# Side-chain variation in a nanobody directed at a Pseudomonas DUF1652 protein

The surface covered by the nanobody comprised an exposed strand, the loop that followed it and one face of a neighboring helix of the target, a DUF1652 domain-containing protein from Pseudomonas. It combined hydrophobic side chains with acidic ones and with backbone groups available for hydrogen bonding. All structures and effects described here were predicted by models, and none was tested in the laboratory.

Target sequence: MDTLSKLELETVLSSRLPHCTINCLINGDGSLSVEVTGPAADQFTIANIERSHYRGEEGVNRLAREILQEMVLARQASHTL

Starting nanobody sequence: EVQLVESGGGVVQPGRSLRLSCAASGFTISDYAMHWVRQAPGKGLEWIGNIYSDGGTSYNPSLKSLVTISRDDSTNTLYLQMNSLRAEDTAIYYCARALYGFIIEYNGRPVFPSWGKGTLVTVSS

Here is the predicted structure of the unmutated complex.
């Protein structure tokens, strides 16, 4: 059973966000959270990630792309950034 | 134009049930993840749950036994059923649209691409 590797996800996200610190946490309910801390100490948290939707290398890459898409939209939606 | 309009709020007695509606226009709700969030007086936003495009649901563990999210694709309407209401459920309730089922927070505050205007629920004897 391929399970999502937090190390692989952290690696993919770090390569896409080279000036950010990436931290992945598996919560007590089994869901995944991803914390992205920028160089100005601003922080995104992406929570409620259903790990079973993201399997293998393809799943990790798709999750990383989806996280990046949501971060762009969240930044646009928050004009105070 | 994307619009989300919540309705069904009002004053209800403790122990009663209430169903909130969110009428969506400008997009098809079954193509997105739709969320419910709430904000009690003097508190931060609290995520209630979501419904995915395929109809699956996910809930805040602390509220899971008290709430049910559904939608009616023929009327493009999202619903929140709340049972056994308590005074602490007094809040403004919002529906929100996202691309995926994630909860996004920026510096501790939930952020969604689109929000409704909210509907007030007051639980009072």
């Amino acid at each position: 059973m391929d399970t999502l590797s937090k190390l692989e996800l952290e690696t993919v996200l770090s390569s896409r966000l080279p000036h950010c610190t990436i931290n992945c946490l598996i919560n007590g309910d089994g869901s995944l959270s991803v914390e992205v801390t920028g160089p100005a100490a601003d922080q995104f948290t992406i929570a409620n990630i259903e790990r079973s939707h993201y399997r293998g290398e393809e799943g990790v890459n798709r999750l990383a792309r989806e996280i990046l898409q949501e971060m762009v939209l969240a930044r646009q939606a928050s004009h105070t950034l | 134009e994307v619009q989300l309009v919540e309705s069904g709020g009002g004053v209800v007695q403790p122990g009663r049930s209430l169903r909130l509606s969110c009428a969506a226009s400008g997009f098809t709700i079954s193509d997105y993840a739709m969320h419910w969030v709430r904000q009690a007086p003097g508190k931060g936003l609290e995520w209630i749950g979501n419904i995915y495009s395929d109809g699956g649901t996910s809930y805040n563990p602390s509220l899971k036994s008290l709430v049910t999210i559904s939608r009616d694709d023929s009327t493009n309407t999202l619903y929140l059923q709340m049972n056994s209401l308590r005074a602490e459920d007094t809040a403004i309730y919002y529906c929100a649209r996202a691309l995926y089922g994630f909860i996004i927070e920026y510096n501790g505050r939930p952020v969604f691409p689109s929000w409704g205007k909210g509907t007030l629920v007051t639980v009072s004897s």

Residues were numbered sequentially along each chain, without an antibody numbering scheme. The starting nanobody engaged the target mainly through its third complementarity-determining region (CDR3), where residues 103, 105 and 107 paired backbone to backbone with the target strand. Each mutant was made from, and compared with, the best design up to that point, called the incumbent.

## Y100->H and I104->V

Binder Y100 lay against target E66 and E70, hydrogen bonding to Q69 and, through its backbone, to E70. Binder I104 touched target F44, I46 and E70. Substituting histidine and valine, respectively, was computed to be neutral, and the starting design remained the incumbent. H100 hydrogen bonded to target E70, while V104 kept only its E70 contact. The new bond may have offset the lost packing.

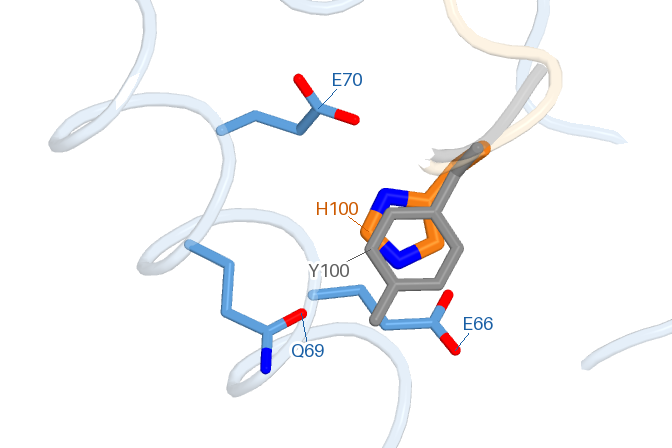
Y100->H beside target E66, Q69 and E70, with the old side chain in gray, the new one in orange and target residues in blue. Here and below, any dashes link polar atoms that lie close in one sampled model; the text follows the consensus of the predictions, so the two can differ.

## A98->S and E105->Y

Serine replaced binder A98, which only grazed target E70, and tyrosine replaced E105, whose backbone paired with target T45. This mutant was computed to be strongly favorable and became the incumbent. S98 stayed marginal, whereas Y105 kept the pairing and also rested on target T45 and A47. Covering the strand while removing a negative charge near an acidic surface probably helped, although the edits were not separated.

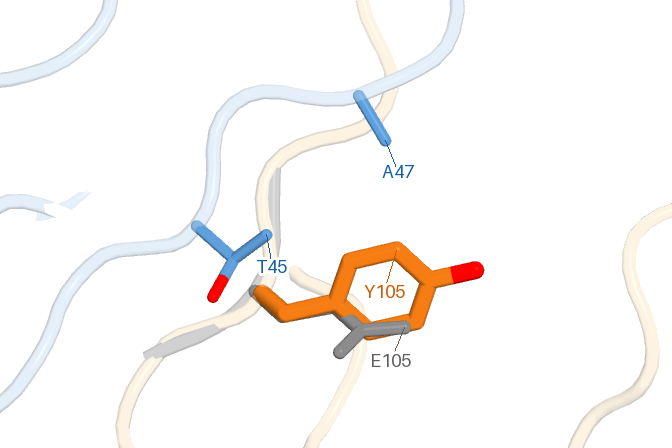
E105->Y with target T45 and A47.

## Y100->K and F102->W

Binder Y100, against target E66, Q69 and E70, became lysine. Tryptophan replaced F102, which occupied a pocket formed by target I46, I49, Y54, L63, E66, I67 and E70. The pair was computed to be unfavorable. W102 reached the same pocket residues, and K100 formed a salt bridge with target E66 but left Q69 and E70. The bridge may not have repaid those losses, or the larger indole may have fitted less well.

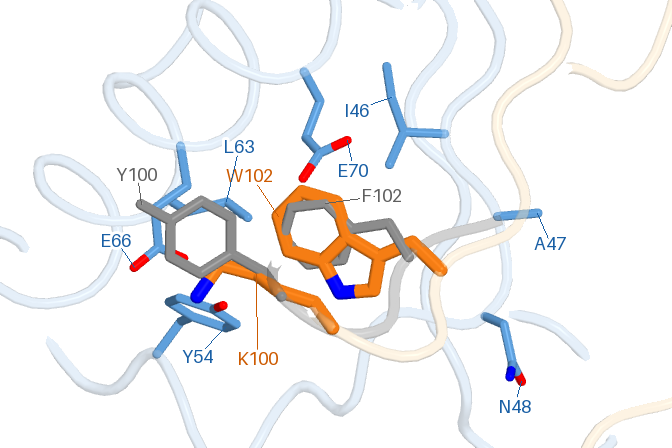
F102->W and Y100->K with target residues including I46, Y54, L63, E66 and E70.

## F102->V and F112->W

Here the binder's pocket residue F102 became valine, and F112, at the fringe of target A77, became tryptophan. The result was computed to be strongly unfavorable. W112 remained peripheral, while V102 reached only target I46, I49 and E70. Valine was probably too short to fill the hydrophobic pocket.

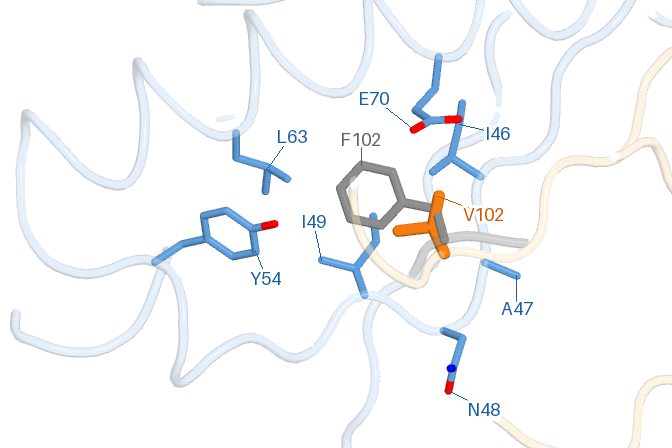
F102->V with target residues including I46, I49, Y54, L63 and E70.

## Y52->R and F102->G

Binder Y52, in CDR2, hydrogen bonded to target N48 and touched target H53. Changing it to arginine, together with glycine for the pocket-filling F102, was computed to be strongly unfavorable. The complex could not be modelled reliably, so no new contacts could be assigned. Glycine would be expected to empty the pocket and make the loop more flexible.

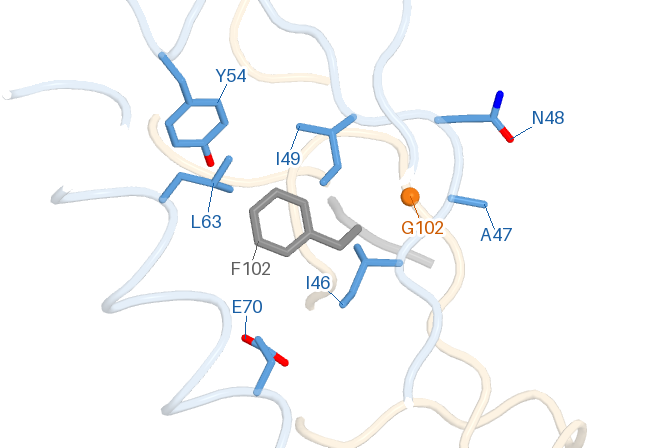
F102->G among target residues including I46, I49, Y54 and L63.

## Y52->R and N107->H

Arginine again replaced binder Y52 beside target N48 and H53, now with histidine for N107, which hydrogen bonded to the backbone of target Q43. The combination was computed to be favorable, and both edits were carried forward. R52 made no persistent contact. H107 retained the backbone pairing, lay against target D42 and Q43, and hydrogen bonded to D42. A better-secured strand end plausibly outweighed the contacts lost around target N48.

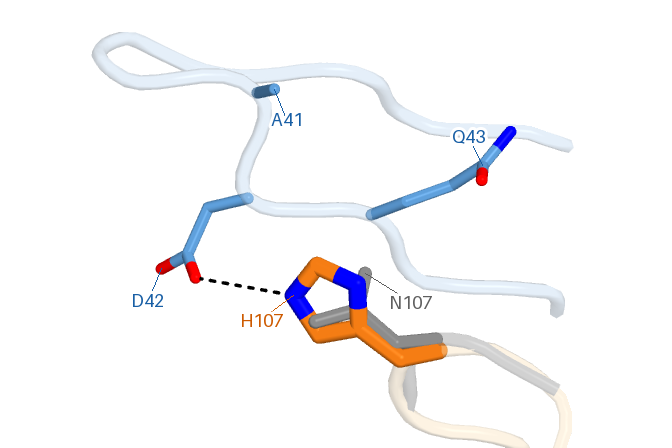
N107->H with target A41, D42 and Q43.

## Y100->L and I103->K

Leucine replaced binder Y100 at target E66, Q69 and E70, and lysine replaced I103, which paired with the backbone of target A47 and leaned on N48. These edits were computed to be strongly unfavorable, and no dependable arrangement of the complex emerged. Leucine lacked the hydrogen-bonding hydroxyl, and lysine put a charge where a hydrophobic, strand-favoring residue had been. Either could have contributed.

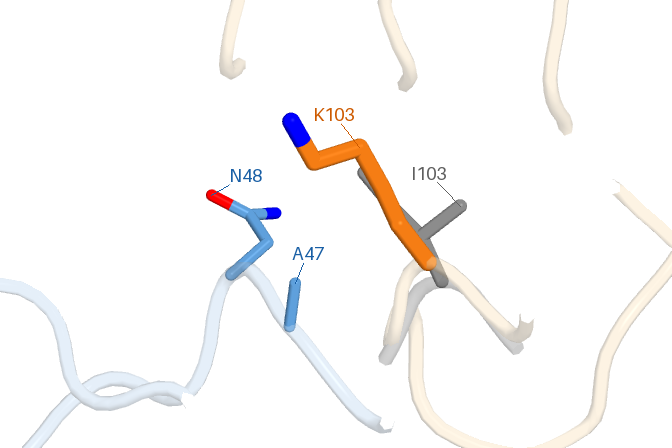
I103->K with target A47 and N48.

## Y105->M and V111->G

Binder Y105 covered target T45 and A47, and V111 touched target A74. Their replacement by methionine and glycine was computed to be strongly unfavorable. M105 held on to target T45 but lost A47, and G111 only skimmed the helix. Reduced packing at both sites, perhaps with a looser CDR3, was the likely cause.

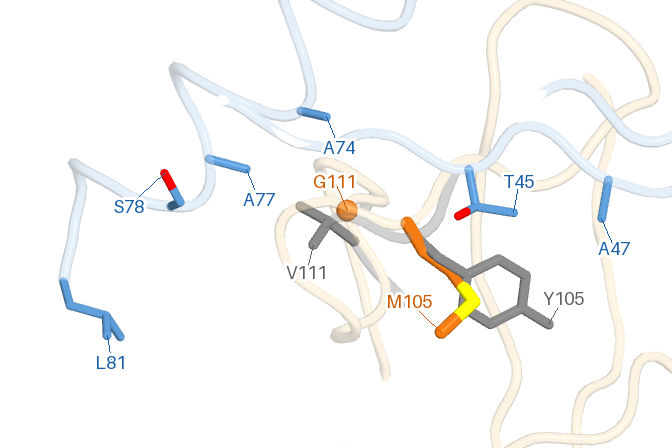
Y105->M and V111->G with target residues including T45, A47, A74 and A77.

## I103->L and I104->V

Binder I103, beside target A47 and N48, became leucine, and I104, against target F44, I46, E70 and A74, became valine. The mutant was computed to be unfavorable. L103 kept its contacts and added packing with target A47, but V104 touched only E70, and the backbone bonds from binder L99 and Y100 to that glutamate disappeared. Because I104->V had also appeared in a neutral mutant, its cost may have depended on the accompanying edit, or leucine may have suited the strand less well.

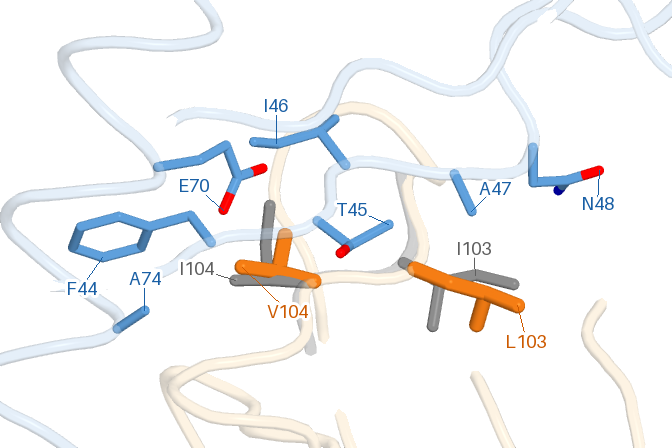
I103->L and I104->V with target residues including F44, I46, A47, N48 and E70.

## L99->N and F102->I

Asparagine replaced binder L99, which touched target Q69 and L73 and made a backbone bond to E70, and isoleucine replaced F102 in the pocket. The net effect was computed to be negligible, so the incumbent stood. N99 kept only the backbone bond. I102 lost target Y54 and L63 but, unlike valine, still reached E66 and I67. This suggested that sufficient hydrophobic bulk could substitute for an aromatic ring.

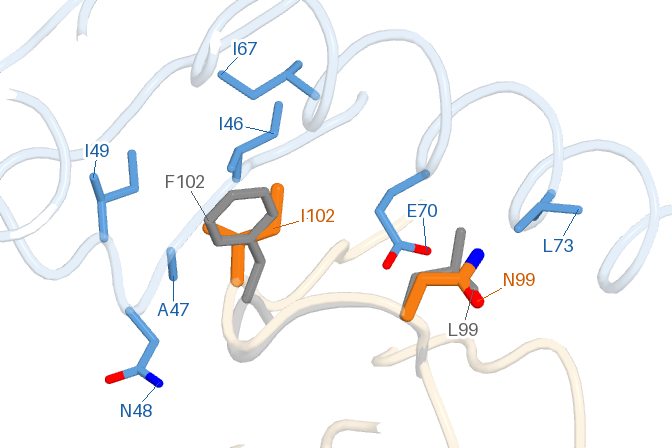
F102->I and L99->N with target residues including I46, I49, I67, E70 and L73.

## Y106->R and P110->L

Binder Y106 hydrogen bonded to target D42 and lay against D42, F44 and S78, while P110 had no lasting target contact. Arginine and leucine at these positions were computed to be favorable, giving a new incumbent. R106 formed a salt bridge with target D42 and ran alongside F44 and R75. The bridge presumably outweighed repulsion from the nearby positive charge of R75. L110 had no stable contact either, although an effect on loop shape could not be excluded.

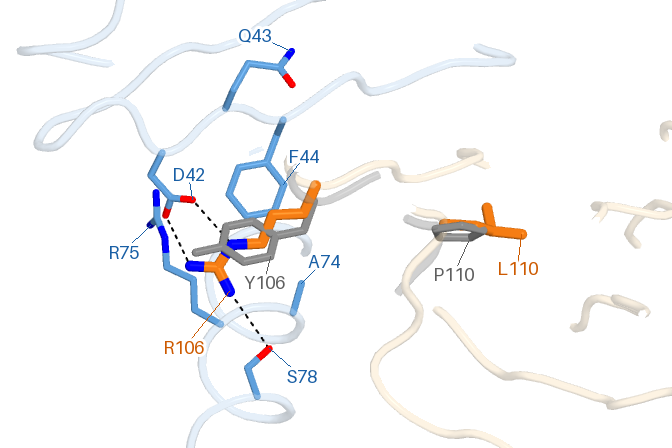
Y106->R and P110->L with target residues including D42, F44, R75 and S78.

## G101->N and R106->T

Binder G101, whose backbone hydrogen bonded to target N48, became asparagine, and R106, the partner of target D42, became threonine. Together they were computed to be strongly unfavorable. N101 scarcely met target N48, and T106 touched F44 and bonded to the Q43 backbone but could not supply the salt bridge. Both losses probably mattered, and glycine may have allowed a backbone conformation less accessible to asparagine.

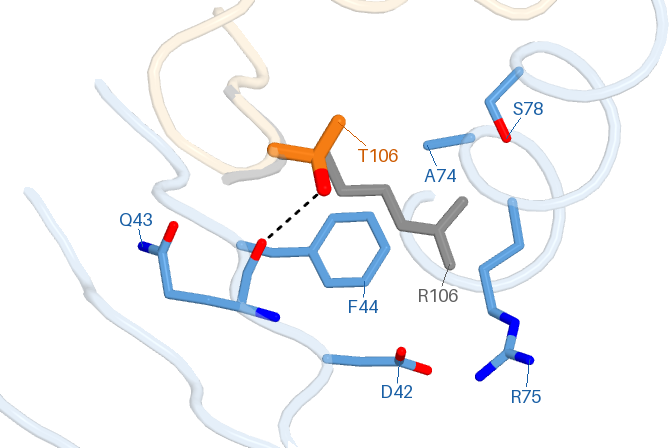
R106->T with target residues including D42, Q43, F44 and R75.

## R52->E and G108->N

Binder R52 lacked a persistent target contact, and G108 only brushed target Q43. Exchanging them for glutamate and asparagine was computed to be neutral, and neither edit was kept. The new residues were equally detached, which likely explained why even a charge reversal was tolerated.

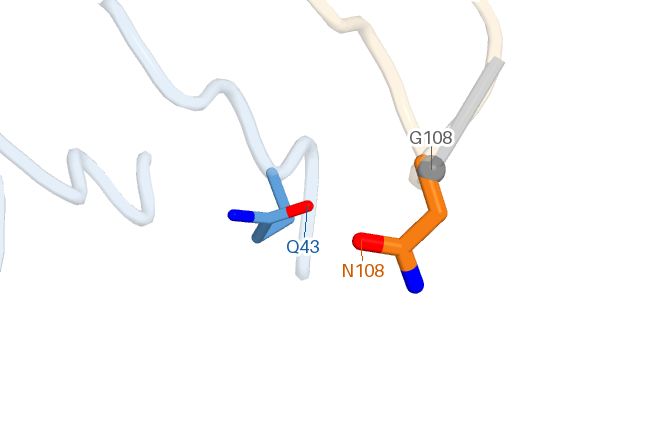
G108->N with target Q43.

## I104->T and Y105->F

Threonine replaced binder I104, then in contact with target F44, I46 and E70, and phenylalanine replaced Y105 on target T45. This pairing was computed to be unfavorable. F105 preserved the tyrosine's contacts, whereas T104 retained only target I46, and binder Y100 lost its backbone bond to E70. The smaller, more polar side chain at 104 was therefore the likelier cause.

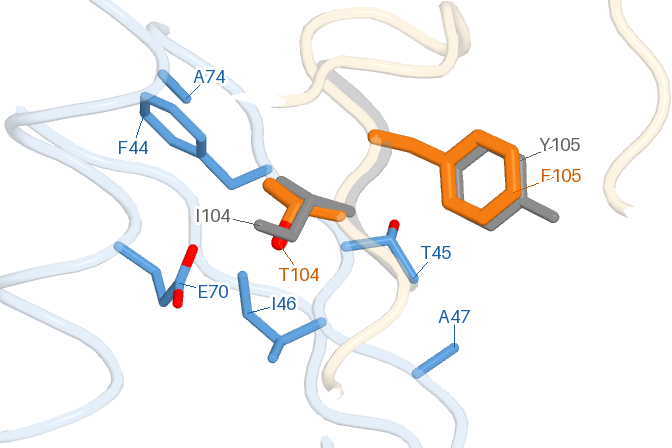
I104->T and Y105->F with target residues including F44, T45, I46 and E70.

## R106->Q and G108->Q

Glutamine was placed at both binder R106, which bridged to target D42, and G108, at the edge of target Q43. The change was computed to be strongly unfavorable. The nanobody shifted on the target, leaving Q106 in glancing contact with Q43, F44 and T45, and Q108 without a steady partner. Losing both the charge and the packing of arginine may have released this end of the loop.

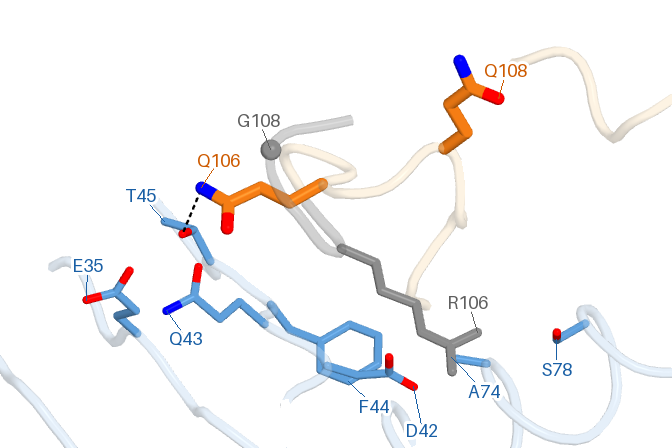
R106->Q and G108->Q with target residues including D42, Q43, F44 and T45.

## Y100->E and R106->Y

Binder Y100, on target E66, Q69 and E70, became glutamate, while R106, at target D42, F44 and R75, reverted to tyrosine. The mutant was computed to be strongly unfavorable. E100 lost the bond to target Q69 and brought a negative charge close to E66. Y106 resumed its earlier contacts in place of the salt bridge. Both edits probably worsened the match to the acidic surface.

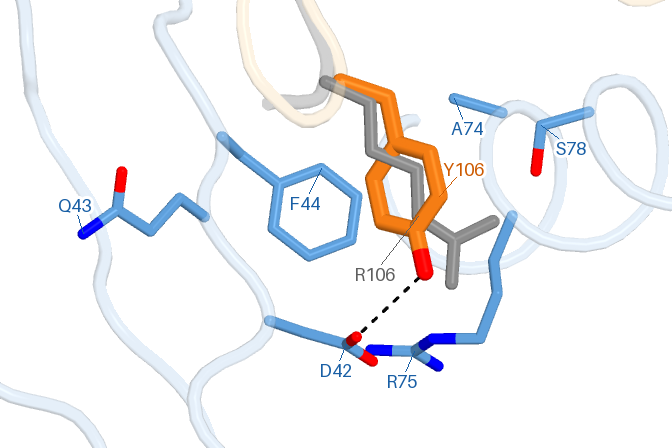
R106->Y with target residues including D42, F44, R75 and S78.

## F102->V and P113->N

Valine replaced binder F102 in the pocket, this time with asparagine for P113, which rested on target L73. The outcome was computed to be strongly unfavorable. V102 touched only target I46 and E70, and N113 hardly reached the helix. An underfilled pocket would account for both mutants containing V102, though losing the rigid proline may have added to the cost.

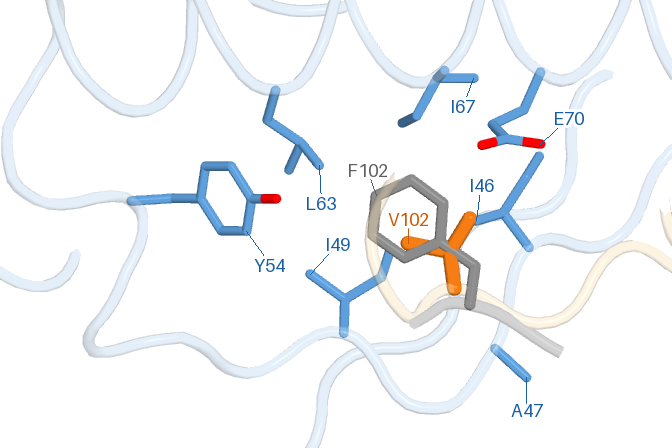
F102->V with target residues including I46, I49, L63, I67 and E70.

## I103->D and Y105->D

Binder I103 and Y105 paired with the target strand and covered target A47, N48 and T45. Aspartate at both positions was computed to be strongly unfavorable, and the binder could not be placed with confidence. Its short, charged side chain and low strand propensity likely disrupted the pairing while adding negative charge near an already acidic site.

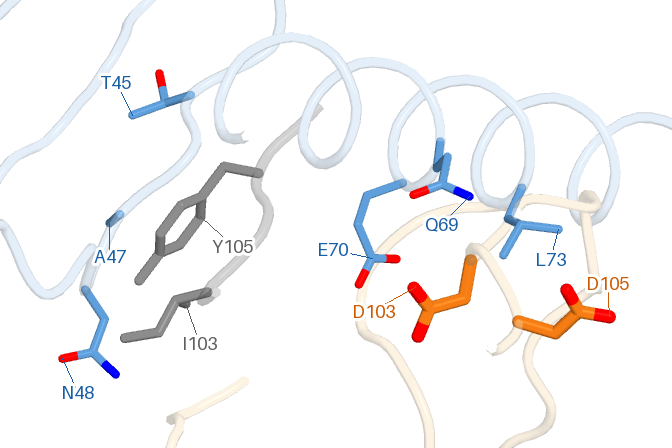
I103->D and Y105->D, laid onto the earlier design's pose, with target residues including T45, A47 and N48.

## The final design

The best design overall was the incumbent established by Y106->R and P110->L, which also carried Y52->R, A98->S, E105->Y and N107->H. Relative to the start it was computed to be strongly favorable, and its interface was predicted with confidence.

Final nanobody sequence: EVQLVESGGGVVQPGRSLRLSCAASGFTISDYAMHWVRQAPGKGLEWIGNIRSDGGTSYNPSLKSLVTISRDDSTNTLYLQMNSLRAEDTAIYYCARSLYGFIIYRHGRLVFPSWGKGTLVTVSS

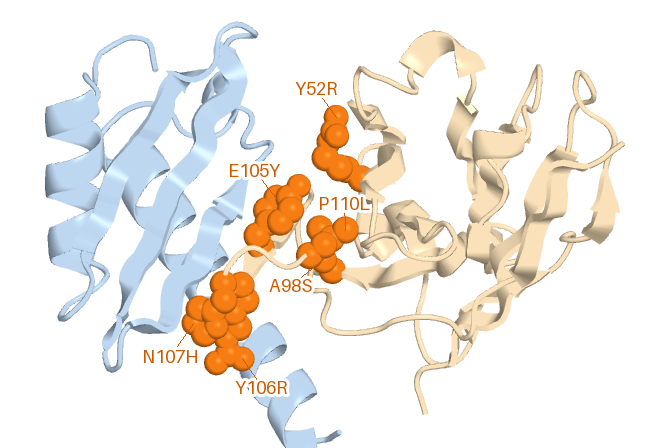
The whole final complex, with the target in pale blue, the binder in pale orange and side chains that differ from the start as orange spheres.

## What the predictions favored

Because the edits came in pairs, preferences at single positions remained inferences. The predictions favored a CDR3 that paired with the target strand through binder residues 103, 105 and 107, carrying isoleucine, an aromatic residue and histidine, respectively. Between the target's strand and helix, they favored substantial hydrophobic side chains: phenylalanine at binder position 102, where isoleucine was also tolerated, and isoleucine at 104.

Around this core, the preferred binder residues were arginine at 106 for target D42, glycine at 101 beside target N48, and a hydrogen-bonding ring, tyrosine or possibly histidine, at 100. Binder positions 52 and 99 appeared more permissive. The predictions argued against valine or glycine at 102, a small polar residue at 104, charge at 103, acidic residues at 100 or 105, and giving up the salt bridge at 106. More tentatively, they favored keeping binder V111 and P113 beside the target helix.